The binder covered a largely nonpolar surface of an SDR family oxidoreductase: an exposed strand near the N-terminus and the helices and loops on either side. The binder, a 64-residue miniprotein, laid its first strand alongside the target's, with a short helix on one flank and further strands on the other.

Target sequence: MAGLVWAIGSILLKPLARLSVSDFQDTYHTNVIGAALAAQAAQQPLKAGKGSMVFFSSVAATQGFTNHAAISAAKAAVEGLSKALAAELAPDVRVNVIAPSLSQSKMAEPLLMNEAMAKGLAQMHPLGRLGQPSDFAGLVSLLLDPEKSGWITGAVIAVDGGRGALAVNGRGR

Starting binder sequence: MKNRVYIVTNDYSWDLLDDKPPRRGTVNGEKAIFAFEDPEDDEKAYVLIKGRLQKVKLSEIKFD

Predicted starting complex, target first:
């Protein structure tokens, strides 16, 4: 196995007052347990293939947003899981994380159908747009290539249009 | 197992490595998204069912 990419998304946005125990459990199972089980299955074939792992977390793992308690906790746990696996599987298998923001996808389509809403969400990003699958593909390829990223493990790399790190007062950046 | 990249996703609009969309089907009447073959057992595979990764017999998957 040359690589494993865990690109699982969840959309669960609720106020804290409306979150149930099952909301937390289901979100954690989909995002964290699934990642752990996939890594467990892949560890020996990745060692044999000198492969690497790439997990997707979220800007919400480190930046606070309202209504994100369940998803933020799960995505932060993915980052913690990935660092533990990077330590345990070194030097044989590298493990890295991409932390995205809101991007064009089938899952996000209902949220983005309103053009004014989509524009407003895009402008929350310093780079002035939503992400697209092509914004991540090059970095995924790089992180899976030992010739290009062989010194990179245990990393959490934000690919979020600056959303998590930058406060910008201007519009359309 | 062959030396290839596996992309596990529940949103196949993402073409991260020029891969084909993940194969879909059913397992015991439940919708399933194919993830990868079990590297330890060539009669089994991992699938996503109701957002959860599960190990099943390959013969139980009815591909679309």
């Amino acid at each position: 196995m040359a690589g494993l990419v865990w690109a699982i998304g969840s959309i669960l946005l609720k106020p804290l007052a409306r979150l149930s125990v099952s909301d937390f459990q289901d979100t954690y199972h989909t995002n964290v347990i699934g990642a752990a089980l996939a890594a467990q299955a892949a560890q020996q074939p990745l060692k044999a293939g000198k492969g690497s792992m790439v997990f997707f977390s979220s800007v919400a793992a480190t930046q606070g947003f309202t209504n994100h308690a369940a998803i933020s906790a799960a995505k932060a746990a993915v980052e913690g899981l990935s660092k533990a696996l990077a330590a345990e599987l070194a030097p044989d298998v590298r493990v890295n994380v991409i932390a995205p923001s809101l991007s064009q996808s089938k899952m996000a389509e209902p949220l983005l159908m309103n053009e004014a809403m989509a524009k407003g969400l895009a402008q929350m990003h310093p780079l002035g747009r939503l992400g697209q699958p092509s914004d991540f593909a090059g970095l995924v390829s790089l992180l899976l290539d030992p010739e290009k990223s062989g010194w990179i493990t245990g990393a959490v790399i934000a690919v979020d249009g600056g959303r998590g790190a930058l406060a910008v007062n201007g519009r359309g950046r | 197992m062959k030396n290839r990249v596996y992309i596990v996703t529940n949103d196949y609009s993402w073409d991260l490595l020029d891969d084909k969309p993940p194969r879909r089907g059913t397992v015991n009447g439940e919708k399933a998204i194919f993830a990868f073959e079990d590297p330890e057992d060539d009669e089994k595979a991992y699938v996503l069912i109701k957002g959860r990764l599960q190990k099943v017999k390959l013969s139980e998957i009815k591909f679309d």

All structures were modeled, so every effect on binding described here is a prediction, not a measurement. In each round, a script made replacements in the working design, the best binder so far, and the variant was compared with it.

## Round 1

The replacements V5A, Y6A and G51L were disfavored by the calculation. On the binder's first strand, A5 lost valine's contacts with target A2 and L144, while A6 kept its backbone hydrogen bonds but no longer touched target M1. Loop residue L51 touched target T30 without glycine's hydrogen bond. Lost packing may have contributed, but the effects could not be separated.

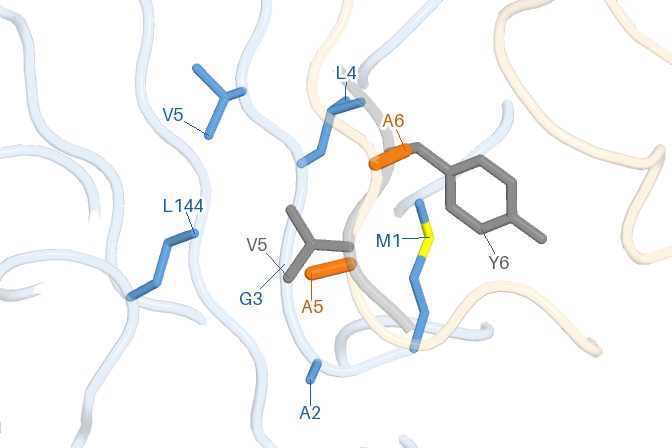
Y6A and V5A near target M1, A2 and L144, with old side chains gray, new ones orange and target residues blue. Dashes in these pictures mark polar contacts in a single prediction; the text counts only contacts that most of the models share.

## Round 2

With N3M and Y46M, the modelled interaction became much weaker. In the binder's N-terminal loop, methionine could not reproduce asparagine's hydrogen bonds to the backbone of target M1 and A2. On the fourth strand, M46 still touched target A41, as tyrosine had. Neither replacement was tested alone.

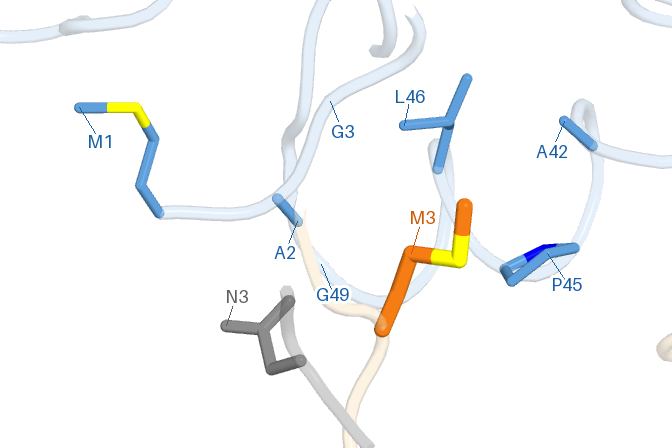
N3M beside target M1, A2 and G3.

## Round 3

R52A underperformed in silico. Arginine on the binder's fifth strand had formed a salt bridge with target D26 and rested against H29. Alanine, short and uncharged, only grazed H29, and the hydrogen bond from binder G51 to target T30 also disappeared. This polar patch appeared to reward a long, positive side chain.

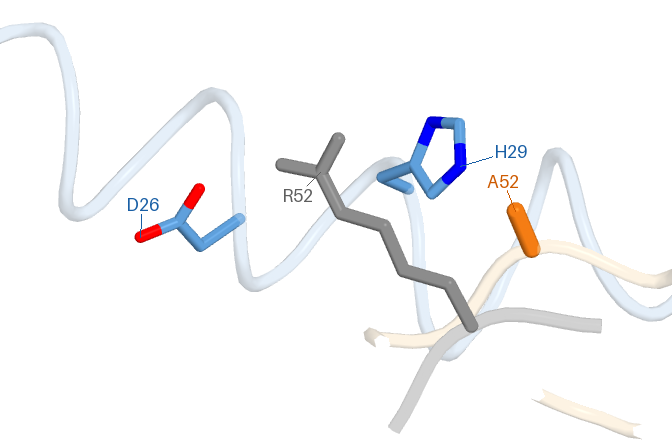
R52A with target D26 and H29.

## Round 4

N3Q, F36I and P39F together were predicted to be tolerated, without gain, and were not kept. Binder Q3 touched target A2 and G49 but lacked asparagine's hydrogen bonds, so their loss alone seemed unlikely to explain round 2. On the third strand, I36 exchanged target L4, A38 and A41 for M1 and A42. Loop residue F39 kept target P45 and added M1, perhaps compensating.

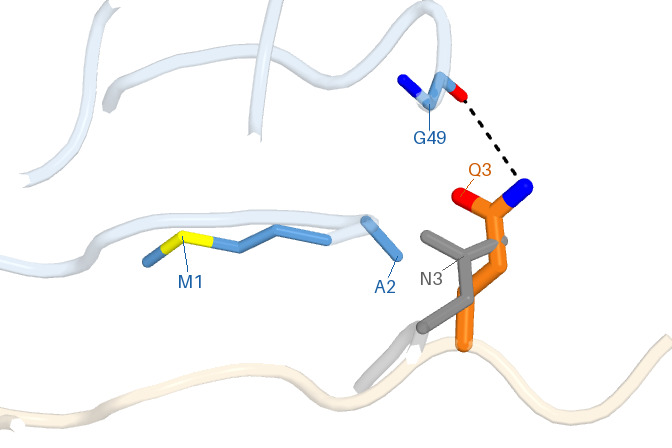
N3Q near target M1, A2 and G49.

## Round 5

The combination of N10D, L17M and R52N was computed to be unfavorable. Binder D10 kept its loop contacts and added a hydrogen bond to the backbone of target S10. In the helix, M17 moved from target V140 and S141 to V5, A7 and F56. N52 lost the salt bridge to target D26, a plausible cost given round 3.

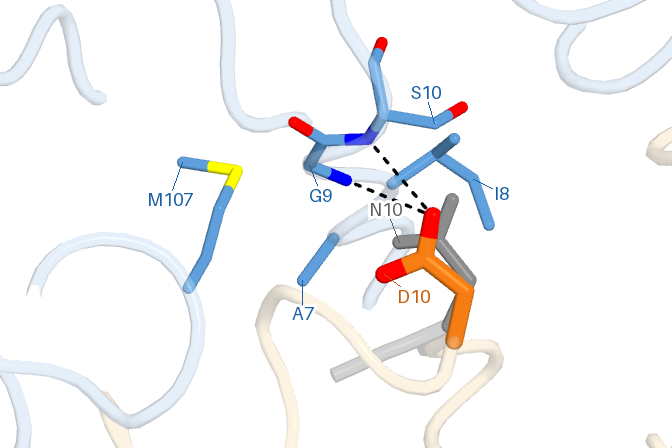
N10D beside target I8, G9 and S10.

## Round 6

V5N with N10S left the modelled interaction about unchanged and was not adopted. The binder shifted: N5 made a backbone hydrogen bond with target A2, and binder Y6 took over valine's contacts with target A2, G3 and L144. Binder S10 only brushed target A7 and I8. The rearrangement made this a poor guide to either position in the original pose.

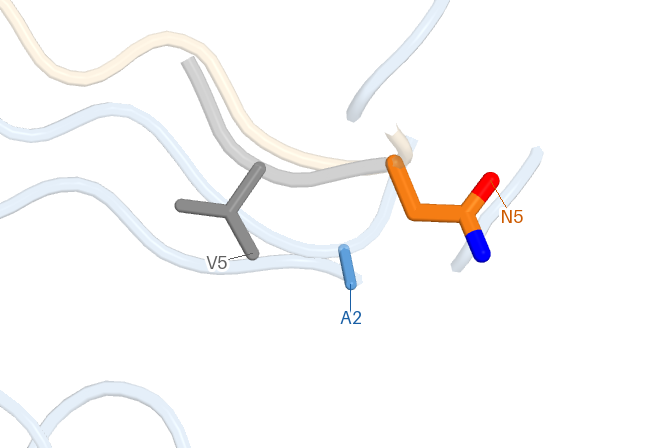
V5N near target A2, with the old binder laid onto the new pose.

## Round 7

V8M and N10H were predicted to be severely damaging. Binder V8 had paired with the backbone of target V5 and A7 and leaned on W6, while N10 had hydrogen-bonded to the backbone of target G9. Larger side chains may have crowded this stretch, but the variant could not be placed reliably, so its contacts were unknown.

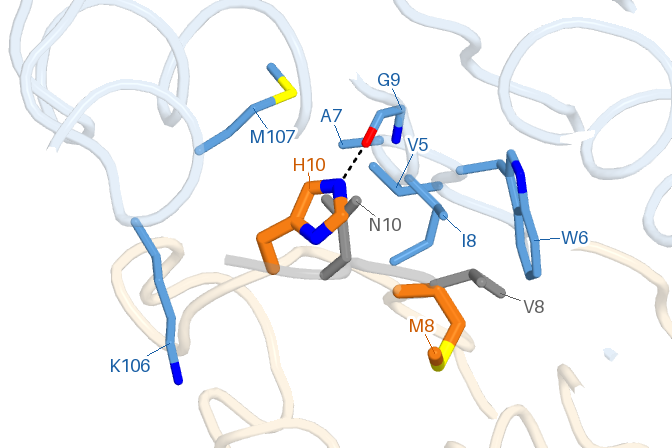
V8M and N10H along target V5 to G9.

## Round 8

The calculation disfavored I7V with N10Q. Binder V7, on the first strand, still touched target V5, and Q10 kept asparagine's contacts with target I8 and G9. However, binder T9, D11 and G51 lost hydrogen bonds to target A7, S105 and T30, respectively. Even conservative changes in length apparently disturbed the surrounding fit.

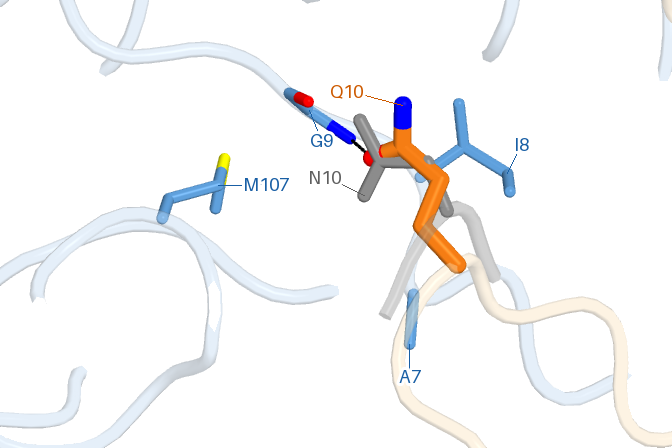
N10Q near target A7, I8 and G9.

## Round 9

K20E outperformed the starting binder in silico and became the working design. Neither lysine nor glutamate at this loop position touched the target consistently, so contacts did not explain the gain. Reversing the charge might have affected the binder's own conformation or its longer-range electrostatics.

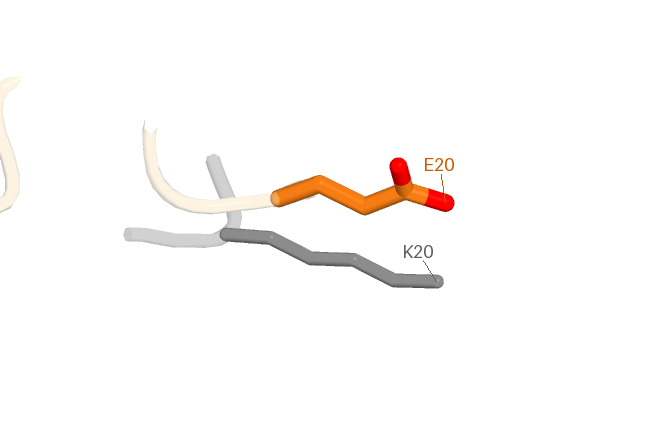
K20E, with no target residue close enough to be drawn.

## Round 10

E40S and L53F were computed to be favorable, and both were carried forward. Binder loop position 40 had no lasting target contact before or after. On the fifth strand, F53 retained leucine's contacts with target L37 and A38 and also reached W6 and G34. The broad ring plausibly filled this nonpolar patch better, although its contribution was not isolated.

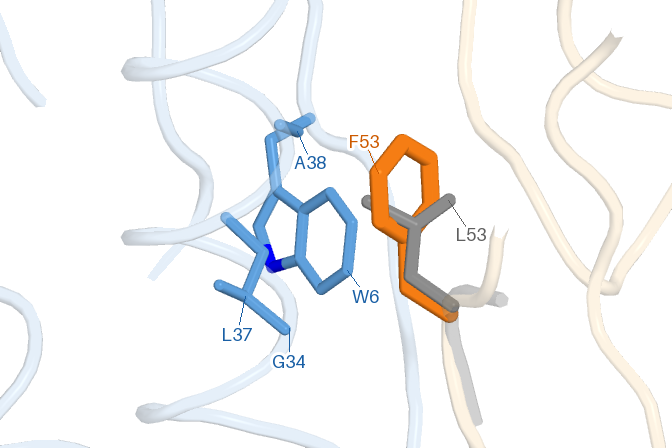
L53F against target W6, G34, L37 and A38.

## Round 11

N10G alone was strongly disfavored by the calculation. Glycine lost the hydrogen bond to target G9 and scarcely met I8, and neighboring binder T9 let go of target A7. Since serine had been tolerated here, albeit in a shifted pose, glycine's flexibility may have mattered as well as the missing amide.

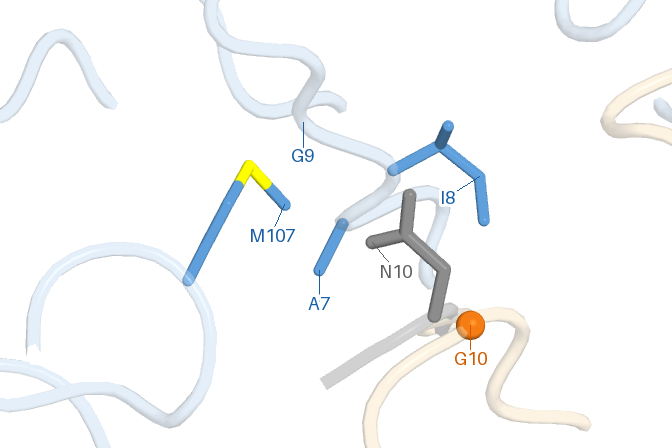
N10G beside target A7, I8 and G9.

## Round 12

The modelled interaction weakened with W14K and G51Y. Tryptophan in the binder's helix had lain against target F56 and F136, whereas lysine found no steady partner. Binder Y51 kept the backbone hydrogen bond to target T30 and added packing there. Removing a ring from an aromatic patch seemed the likelier cost.

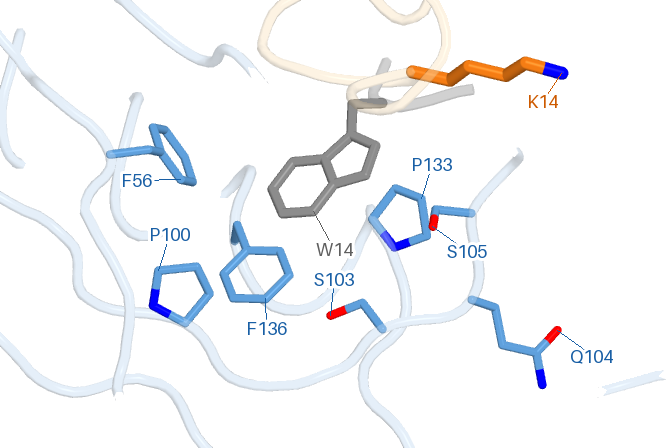
W14K near target F56, P133 and F136.

## Round 13

D18G made no appreciable difference in silico and was not retained. This binder loop position had no persistent target contact as either aspartate or glycine, consistent with a dispensable side chain.

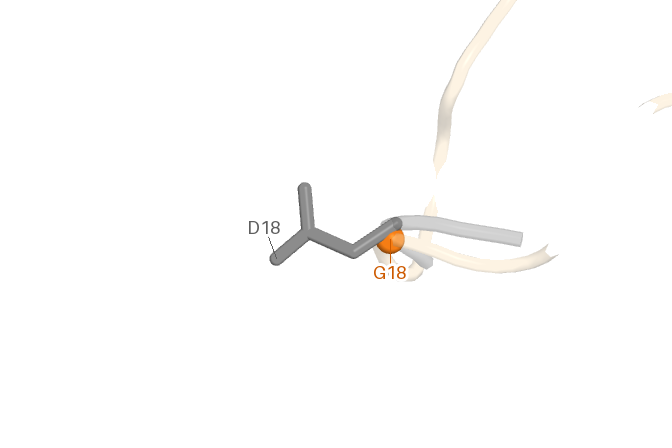
D18G, with no target residue near enough to be shown.

## Round 14

Y12P, L16Y and D18G were predicted to be advantageous, and all entered the working design. In the binder's helix, P12 settled against target K106, which tyrosine had only grazed. Y16 gave up leucine's contact with target F56 to lie against P133 and A137 and hydrogen-bond to the backbone of P133 and S134. Tyrosine suits such a site by pairing a nonpolar ring with a hydroxyl. G18 remained out of contact and had been neutral alone, which pointed to the helix replacements without distinguishing them.

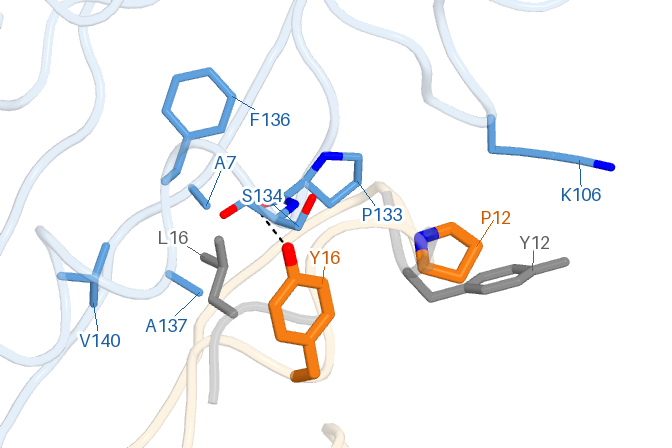
L16Y and Y12P near target K106, P133, S134 and A137.

## Round 15

Y6F, S13V and W14I underperformed by a wide margin in silico. Binder F6 preserved tyrosine's contacts. In the helix, V13 gained packing but lost serine's hydrogen bond to the backbone of target K106. Binder W14 had by then spanned target A7, S103, S105, P133 and F136, whereas isoleucine reached only A7 and F56. The helix changes were the likelier cause.

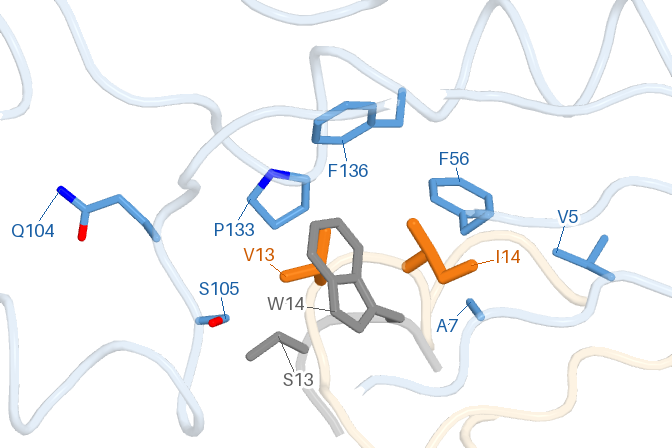
W14I and S13V near target F56, S105, P133 and F136.

## Round 16

F36R was computed to be highly unfavorable. Binder F36 had nestled against target M1, L4 and A41. Arginine kept M1 and reached P45 but lost the others, and binder F53 parted from target W6. A charge probably suited this nonpolar surface poorly, whereas isoleucine had been tolerated in round 4's combination.

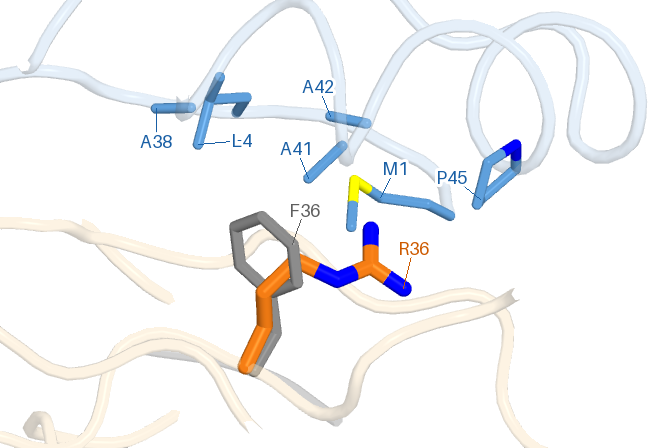
F36R among target M1, L4, A41 and P45.

## Round 17

V8A, N10D and L17K made the modelled interaction far weaker. Binder A8 maintained the strand pairing, but D10 lost asparagine's hydrogen bond to target G9. Binder L17 had touched target V5, F56 and A137, and lysine held none of them. Its charge may have been unwelcome there, though the other replacements could have shared the blame.

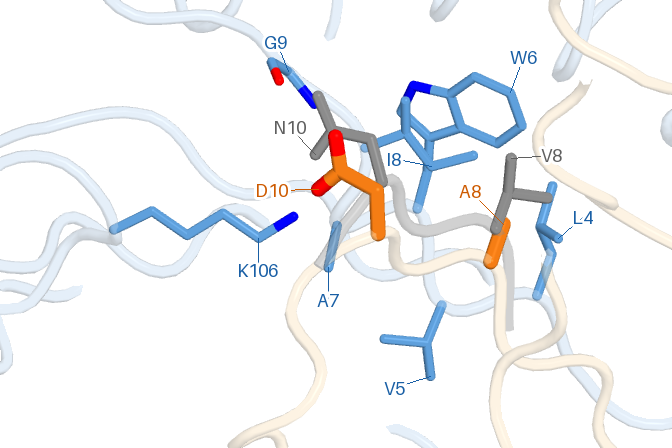
V8A and N10D along target V5 to G9.

## Round 18

The calculation disfavored V5I, S13F and W14I. Binder I5 kept target A2 and L144 while trading G3 for M1. F13 touched target K106 without serine's hydrogen bond, and I14 had no stable target contact. As in round 15, the helix lost both a polar anchor and a broad ring, the probable costs.

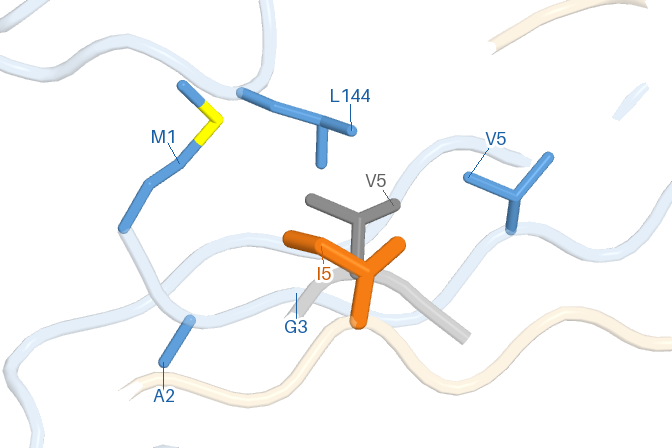
V5I near target M1, A2, G3 and L144.

## The final design

The best design emerged from round 14 and carried Y12P, L16Y, D18G, K20E, E40S and L53F. It far outperformed the starting binder in silico, with a confidently predicted interface.

Final binder sequence: MKNRVYIVTNDPSWDYLGDEPPRRGTVNGEKAIFAFEDPSDDEKAYVLIKGRFQKVKLSEIKFD

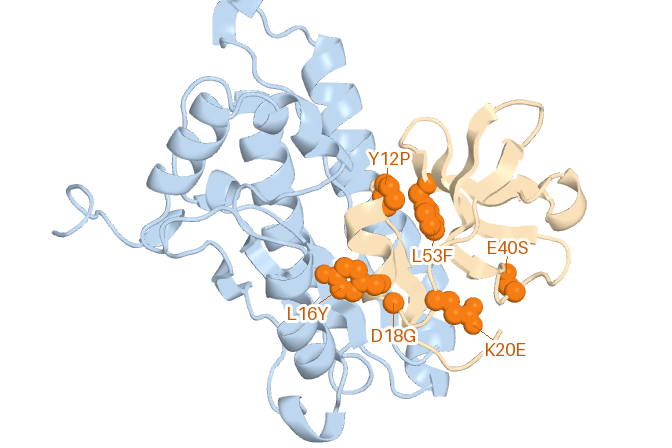
The final complex, with the target pale blue, the binder pale orange and side chains differing from the start as orange spheres.

## What the predictions favored

The predictions favored a binder strand, residues 4 to 8, paired with the backbone of target A2 to A7 and followed by N10 hydrogen-bonding to target G9. On one flank, they favored a helix with P12 against target K106, a small hydroxyl at 13, a large aromatic at 14, tyrosine at 16 and leucine at 17, although these preferences came from combined replacements. On the other, they favored nonpolar side chains at binder positions 36 and 53, and R52 opposite target D26. Glutamate at binder position 20 was favored without a contact to explain it.

The clearest changes to avoid were glycine at binder position 10, arginine at 36 and alanine at 52. Less certainly, the predictions also argued against lysine at 14 or 17, isoleucine at 14, and enlarging positions 8 and 10 together.